The starting design is a 69-residue minibinder that lays its first helix across a largely helical surface of its target, the delta subunit of a bacterial ATP synthase. No experiment stands behind the structures or binding outcomes described here; all are computed predictions.

Target: MKLEAYAKNHATALYEVSDKFDQQESLMNFMEDFAKVIKISPELRSFIQSKKVKNLEKSKLLYQSFKDNSNSIFIEYINTIDIDFNLKLFRKIFKHFSLIYSSRMDIINVTAYVADLANSNSDEIKSILGHKLKKSLKFKIIEDPALIGGIKVRIGNKFLDSTIKSQLSEMKQSLIESKRN

Starting design: MRTNAESAVNLAEFHINFLKLYKEYLKKEMKKDGDDDDDDKELLEELEKALKRAERELEKAKKKARKEE

Predicted structure:
Amino acid sequence: MKLEAYAKNHATALYEVSDKFDQQESLMNFMEDFAKVIKISPELRSFIQSKKVKNLEKSKLLYQSFKDNSNSIFIEYINTIDIDFNLKLFRKIFKHFSLIYSSRMDIINVTAYVADLANSNSDEIKSILGHKLKKSLKFKIIEDPALIGGIKVRIGNKFLDSTIKSQLSEMKQSLIESKRN
Amino acid sequence: MRTNAESAVNLAEFHINFLKLYKEYLKKEMKKDGDDDDDDKELLEELEKALKRAERELEKAKKKARKEE
């Protein structure tokens, strides 16, 4: 079996398991942190590449090194595979998992403009928008004193689809009507 | 940015934790076989040097994070 196909299948399985246990973000965060330490540590790279260190010992030290920032699904994965865990395998898994994660999370960049930042609850606005859009938000709030009142929302550099536009229009109207009553 | 500085502290801490554990693992493997392989001794010395460097990087990251508060 070619390593690319092996890694793609395993990344898909890892994502499906992580989704079942609501650990997609935890697993993504662990792999990102692990990749960062790999970049800066020749010693970690050499340890992972060692054929003298069995997968059980690799997984054990990784778990202990990252503690609460580790992910049990990935640690168990290293223990169960039938080839030596190595950097080539990890990098391919990370690549494919990242692609699946991004497509499934549908992360949207949202900027909200408010007239008075001091009287605005950023967390509340983000929560309402995230719930209405049914998406994960990369959220930013900016004060714009030129606004007379209300909230102006911009969604990244992408055109709003009709569903998102409709949901935002309904929310904006609801906020205006609540204020009058 | 403060988020970048905090991430650098966490990264350095993960790296130090790994180096300490790898050093301990290697010492145990050397005792288990009763074998003082020259490559294992050289690797142990390299891990000691790497740990000192990583500890200095942690202190740099902490100092930067305090400045950005």

Along that first helix, the binder's Leu11, Phe14 and His15 gather around the target's Val37. The binder's Phe18 and Tyr22 meet the target's Phe47, while its Leu21 and Tyr25 reach the target's Leu61. The second helix leans on the target's Glu43, which forms a salt bridge with the binder's Arg53. Each variant mutates the binder and is compared with the baseline, the best design so far.

Could E46K weaken the interaction with the target?

Prediction: Unlikely; it should stay similar. The binder's Glu46, on the second helix, only grazes the target's Glu43, and lysine does the same. Reversing the charge beside an acid looks attractive, but no salt bridge forms. The baseline is unchanged.

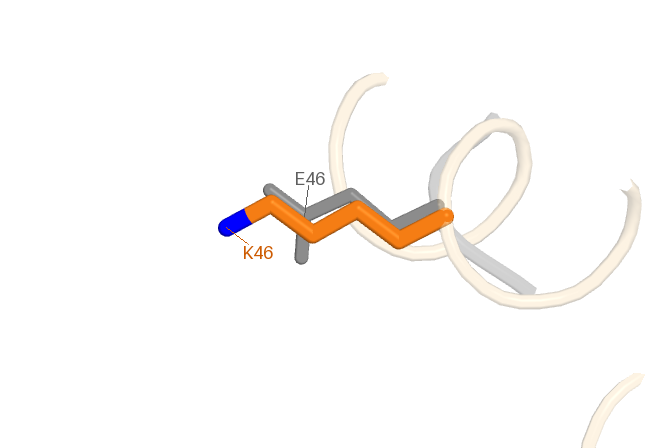
E46K, with no target residue near enough to draw; close-ups show old side chains in gray, new ones in orange and target residues in blue. Only one of the repeated predictions is pictured each time, with dashes for its possible hydrogen bonds; the discussion ignores those that don't recur across predictions.

With Y25F, is binding to the target tightened or loosened?

Prediction: Loosened, by the look of it. Like the tyrosine, the binder's Phe25 rests against the target's Val53, Glu57 and Leu61, and it also reaches Phe47. These contacts do not explain the setback, though the missing hydroxyl may suit the charged Glu57 nearby. Tyrosine stays.

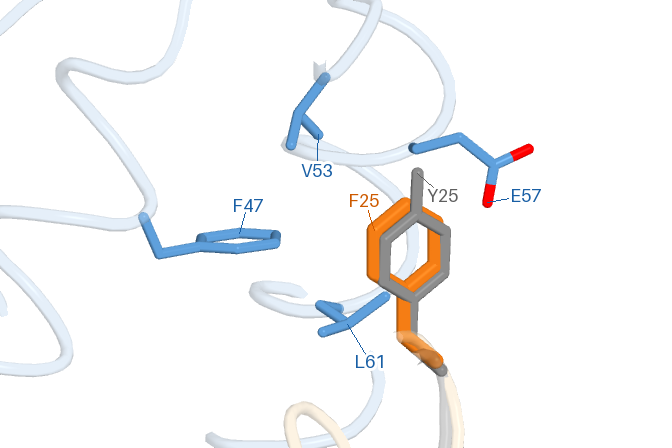
Y25F with the target's Phe47, Val53, Glu57 and Leu61.

Can F14M/N17Y/Y22M be regarded as beneficial for engagement of the target?

Prediction: No, it looks highly detrimental, and the binder can no longer be placed reliably. In the baseline, its Phe14 lies against the target's Asp33, Val37, Phe66 and Asn69, its Asn17 hydrogen-bonds to the target's Ser65 backbone, and its Tyr22 covers the target's Phe47. With all of these changed together, no single mutation can be blamed. The variant is dropped.

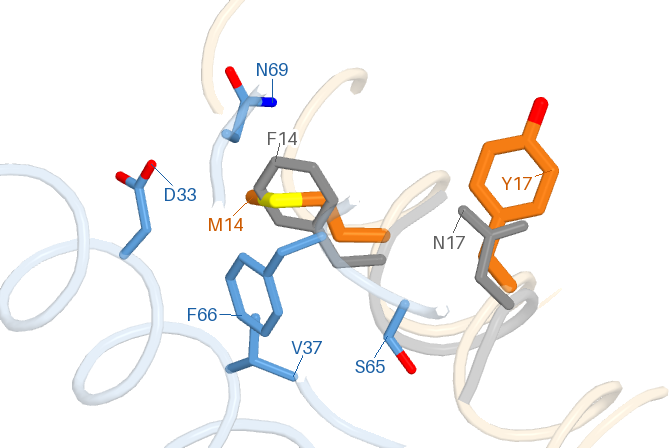
F14M and N17Y with the target's Asp33, Val37, Ser65, Phe66 and Asn69.

Is H15E tolerated without loss of affinity?

Prediction: No, some affinity is expected to be lost. The binder's His15 hydrogen-bonds to the target's Ser41 while leaning on Val37 and Ile40. Glutamate keeps the bond but gives up both hydrophobic contacts and brings a negative charge near the target's Glu43. Lost packing and repulsion probably both contribute, and histidine is retained.

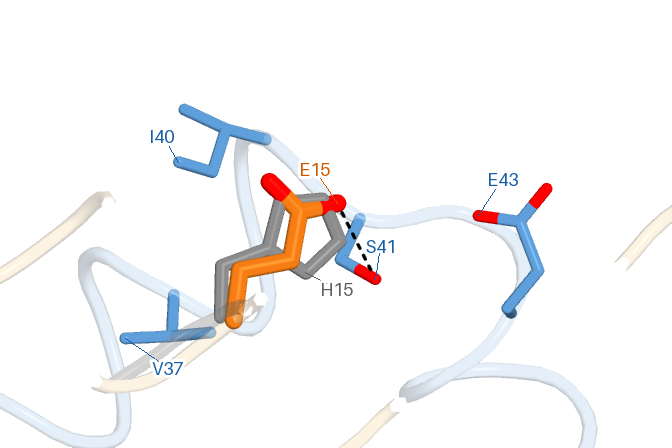
H15E with the target's Val37, Ile40, Ser41 and Glu43.

Could N10L weaken the interaction with the target?

Prediction: Unlikely; it should strengthen it. Neither asparagine nor leucine at this first-helix position touches the target consistently, but the binder's Arg2 gains a hydrogen bond to the target's Asn69. Leucine favors helices more than asparagine does, so it may help indirectly by steadying this end of the binder. The variant becomes the baseline.

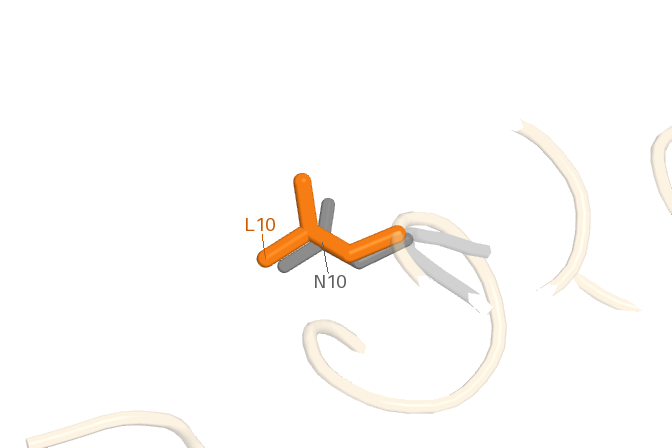
N10L, with no target residue near enough to draw.

With R2H, is binding to the target tightened or loosened?

Prediction: Loosened, it appears. In the new baseline, Arg2 extends from the binder's N-terminal loop to form a salt bridge with the target's Asp33, along with the bond to Asn69. Histidine, shorter and mostly neutral, holds neither. The binder's Leu11 picks up contact with the target's Val37 and Ile40, apparently too little to compensate. Arginine stays.

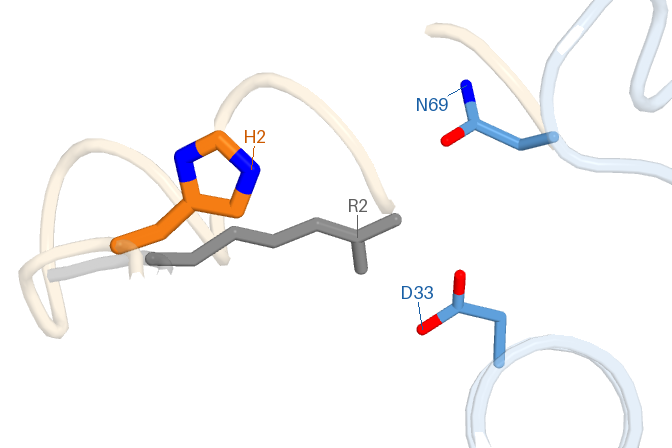
R2H with the target's Asp33 and Asn69.

Can Y22A be regarded as beneficial for engagement of the target?

Prediction: No, it looks severely detrimental. The binder's Ala22 still touches the target's Phe47, but a methyl group presumably covers far less of that ring than tyrosine does. New salt bridges from the binder's Asp37 and Asp40 to the target's Lys52 do not rescue the variant, which is discarded.

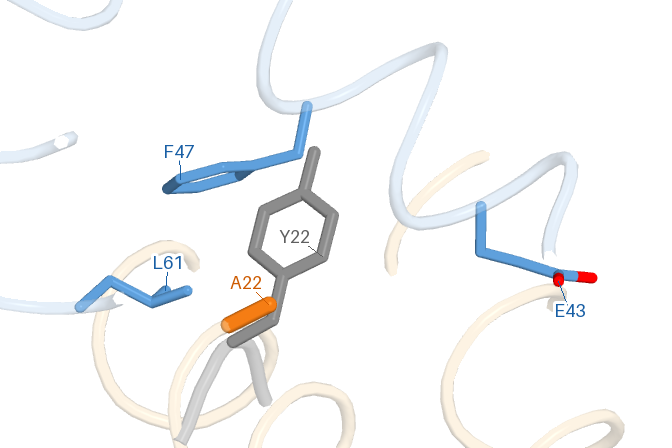
Y22A with the target's Glu43, Phe47 and Leu61.

Is F18R tolerated without loss of affinity?

Prediction: No, a large loss is expected, with no dependable binding mode left. The binder's Phe18 sits mid-interface among the target's Glu43, Leu44, Phe47 and Leu61. Arginine might seem a partner for Glu43, but the rest of this site is hydrophobic, and burying a charge there is probably costly. Phenylalanine is kept.

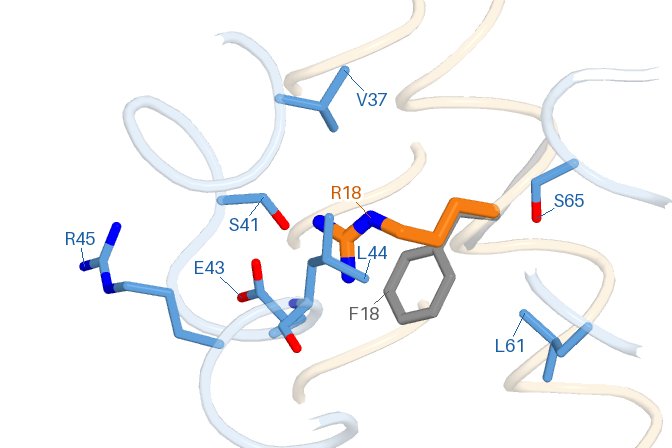
F18R, laid onto the earlier design's pose, with target residues including Glu43, Leu44 and Leu61.

Could R2K/Y22L/A50S weaken the interaction with the target?

Prediction: Yes, it likely weakens it greatly. The binder's Lys2 loses the bridge to the target's Asp33 and only brushes Asn69. Its Leu22 touches the target's Phe47 and Glu43, but without an aromatic ring. On the second helix, Ser50 hydrogen-bonds to that glutamate where alanine simply rested, and Leu47 loses touch with it. Extra packing by the binder's Leu11 and His15 does not offset the combined damage, and the baseline holds.

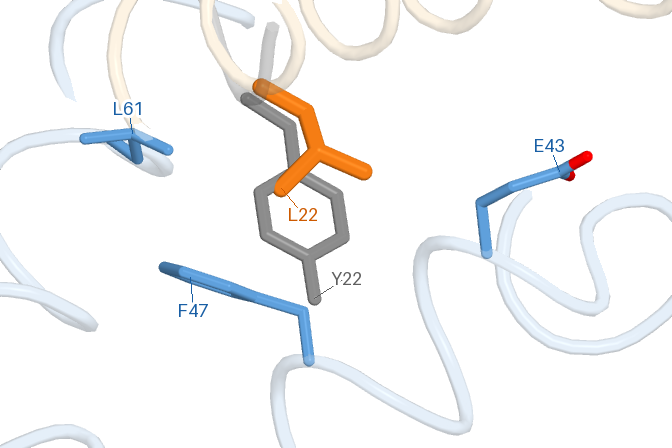
Y22L with the target's Glu43, Phe47 and Leu61.

With R2M/L21V/M30A, is binding to the target tightened or loosened?

Prediction: Loosened, by the look of it. The binder's Met2 makes neither of arginine's polar contacts. Its Val21, shorter than leucine, keeps the target's Leu61 and Gln64 but loses Ser65, while position 30 has no lasting target contact before or after. The binder's Leu11 and His15 again pack more extensively, but the variant is set aside.

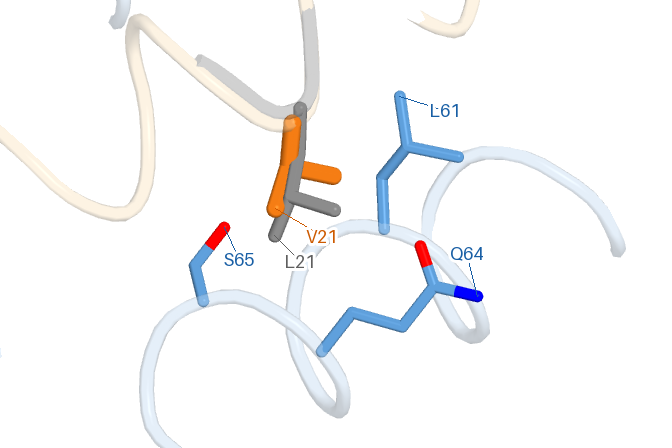
L21V with the target's Leu61, Gln64 and Ser65.

Can R2M alone be regarded as beneficial for engagement of the target?

Prediction: No, it appears detrimental. Methionine is long but uncharged, and the links to the target's Asp33 and Asn69 disappear. This mutation could therefore account for the previous result without either of its companions being harmful. The binder keeps Arg2.

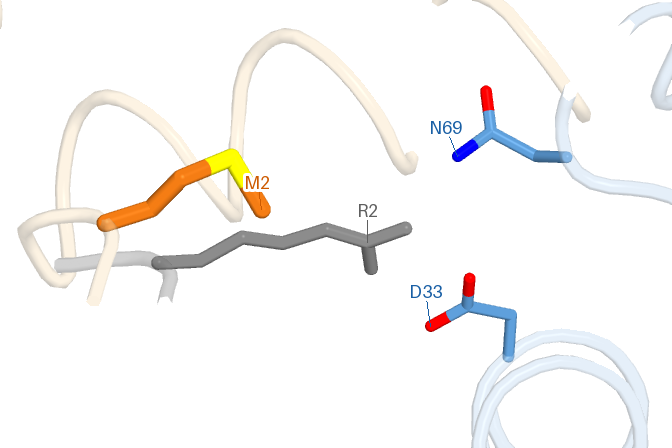
R2M with the target's Asp33 and Asn69.

Is H15W/F18S/L21S tolerated without loss of affinity?

Prediction: No, affinity should fall sharply, and the complex has no trustworthy arrangement. The serines remove the binder's hydrophobic cover from the target's Leu44, Phe47 and Leu61, while bulky tryptophan replaces the histidine bonded to the target's Ser41. Any of these changes could contribute, and none is kept.

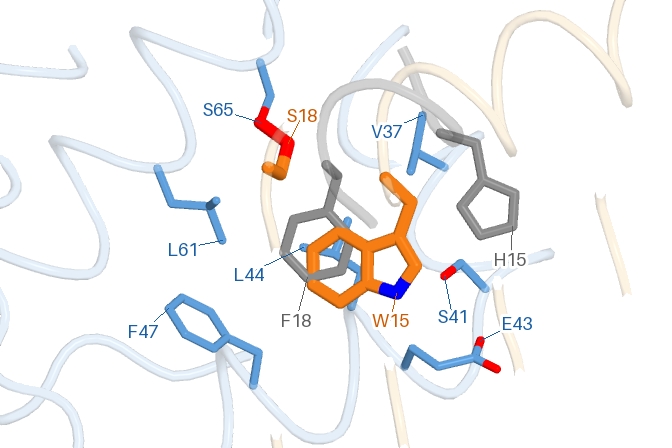
F18S and H15W with target residues including Val37, Ser41, Leu44 and Phe47.

Could F14M/N17S/K52P weaken the interaction with the target?

Prediction: Unlikely; it should stay similar. The binder's Met14 meets the same target residues as phenylalanine, and its Ser17 preserves the bond to the target's Ser65 backbone. Position 52 of the binder has no steady target contact as lysine or proline, though proline generally strains a helix.

Elsewhere, the binder's Arg2 loses its bond to the target's Asn69, its His15 gains the target's Ile40, and its Asp37 and Asp40 pair with the target's own Lys52. The baseline stands, but F14M alone now seems an unlikely cause of the F14M/N17Y/Y22M result.

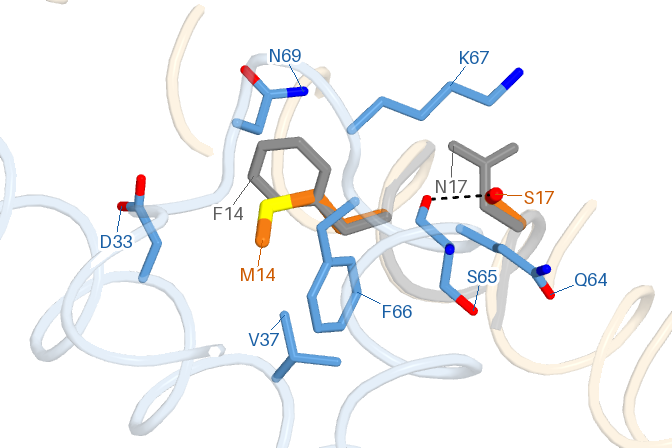
F14M and N17S with target residues including Asp33, Val37, Ser65 and Phe66.

With R2Y/F18Y/Y22F, is binding to the target tightened or loosened?

Prediction: Loosened drastically, it seems, with the binder's position left uncertain. The aromatic swaps look conservative, yet one brings a hydroxyl to the hydrophobic site by the target's Leu44 and the other removes one beside Phe47. The binder also loses the charge that pairs with the target's Asp33. These effects cannot be separated, and the variant is dropped.

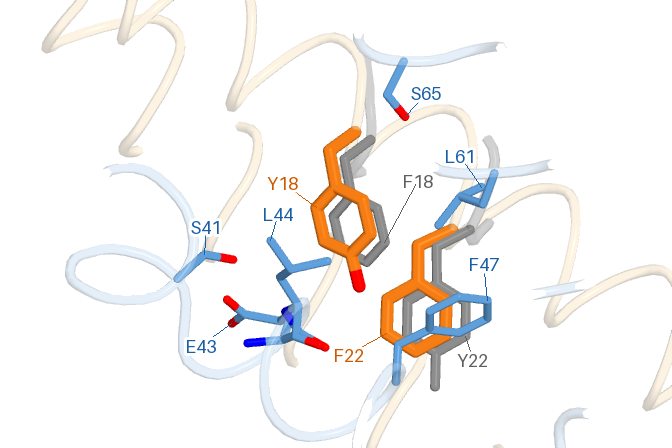
F18Y and Y22F with target residues including Glu43, Leu44, Phe47 and Leu61.

Can R2L/F18V/Y22W be regarded as beneficial for engagement of the target?

Prediction: No, it looks strongly detrimental, and no credible docked structure emerges. Leucine cannot form arginine's salt bridge, valine may underfill the site by the target's Leu44, and tryptophan may crowd the target's Phe47. Keeping the binder's side chains hydrophobic does not guarantee a fit. The baseline remains.

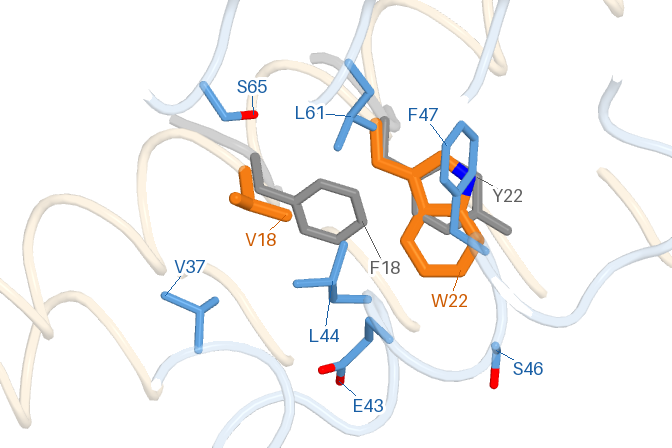
F18V and Y22W with target residues including Glu43, Leu44, Phe47 and Leu61.

Is F14M/L21V/E46Q tolerated without loss of affinity?

Prediction: Yes, and affinity is even expected to improve. The binder's Met14 and Val21 keep their predecessors' target partners. Its neutral Gln46 now hydrogen-bonds to and rests against the target's Glu43, which glutamate only grazed. The binder's Phe18 also gains the target's Ser65 and Phe66, and its His15 gains the target's Ile40.

In exchange, the binder's Arg2 and Asn17 lose their hydrogen bonds, and its Tyr25 leaves the target's Val53. The glutamine's bond is a plausible source of the gain, but no variant isolates it. All three mutations enter the baseline.

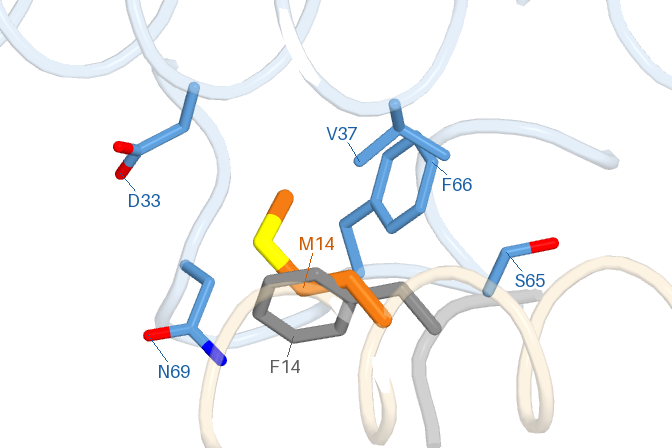
F14M with the target's Asp33, Val37, Ser65, Phe66 and Asn69.

Could L10F/Y22M/Y25L weaken the interaction with the target?

Prediction: Yes, it likely weakens it severely, leaving no reliable model of the complex. The binder's Leu10 only skims the target's Asp33 and Asn69, but its Tyr22 covers the target's Phe47, and its Tyr25 now hydrogen-bonds to the target's Glu57 while touching Leu61. Losing both tyrosines is the likelier cause, since replacing either alone was unfavorable. The variant is discarded.

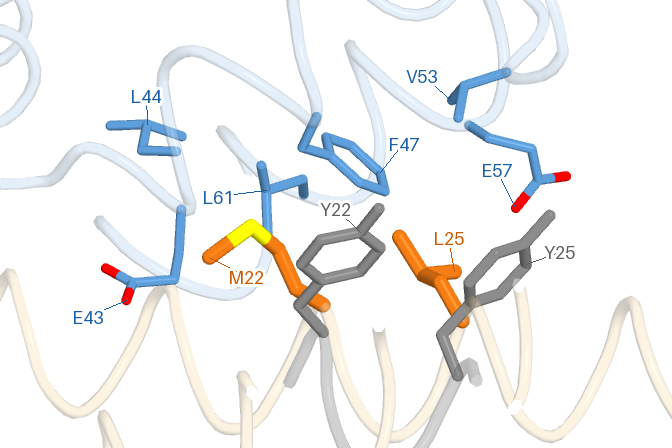
Y22M and Y25L with target residues including Phe47, Val53, Glu57 and Leu61.

With L11F/F18M/A50V, is binding to the target tightened or loosened?

Prediction: Greatly loosened, by the look of it, and the binding mode is again uncertain. Larger side chains replace the binder's Leu11, against the target's Lys36 and Val37, and its Ala50, against the target's Glu43. Methionine meanwhile displaces the central ring by the target's Leu44, Phe47 and Phe66. Crowding or lost aromatic packing could be responsible, and the baseline stays.

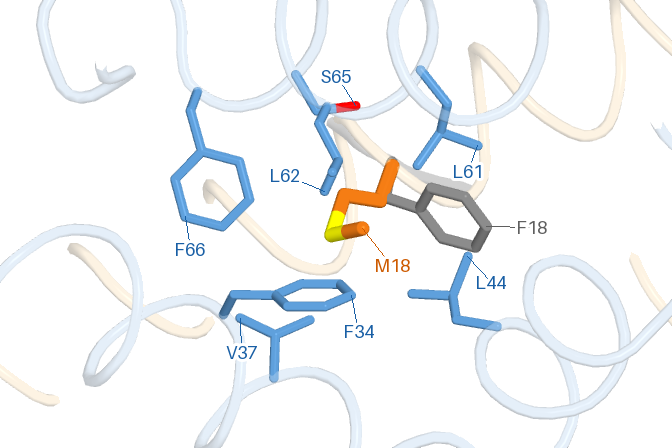
F18M with target residues including Val37, Leu44, Leu61 and Phe66.

The best design overall carries N10L/F14M/L21V/E46Q. It is predicted to bind far better than the starting design, and its interface is modelled with confidence.

Final design: MRTNAESAVLLAEMHINFLKVYKEYLKKEMKKDGDDDDDDKELLEQLEKALKRAERELEKAKKKARKEE

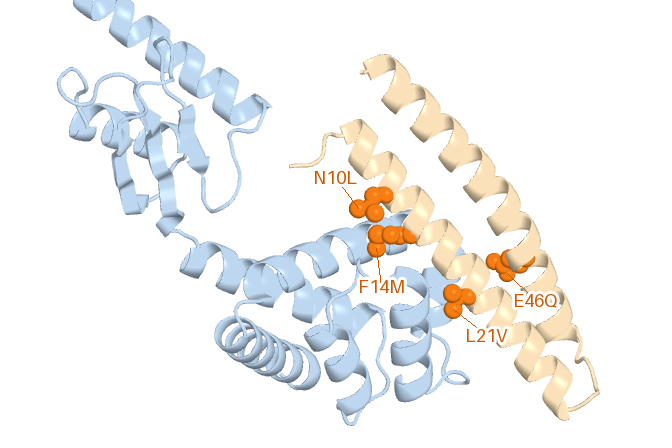
The final complex, with the target pale blue, the binder pale orange and side chains that differ from the start as orange spheres.

For this target, the predictions favor a hydrophobic helix face built around the binder's Phe18 and Tyr22, which cover the target's Leu44 and Phe47. Every variant altering either fares much worse, although only F18R and Y22A test them singly. On the flanks, the binder keeps Leu11 by the target's Val37 and accepts phenylalanine or methionine at 14 and leucine or valine at 21. Leucine at 10 appears to help indirectly.

Around this core, the predictions favor polar partners: the binder's Arg2 for the target's Asp33, His15 for Ser41, Tyr25 for Glu57, and Arg53, perhaps aided by Gln46, for Glu43. They argue against a charge at binder position 18, a tiny side chain at 22, an acid at 15, and giving up either the arginine at 2 or the hydroxyl at 25.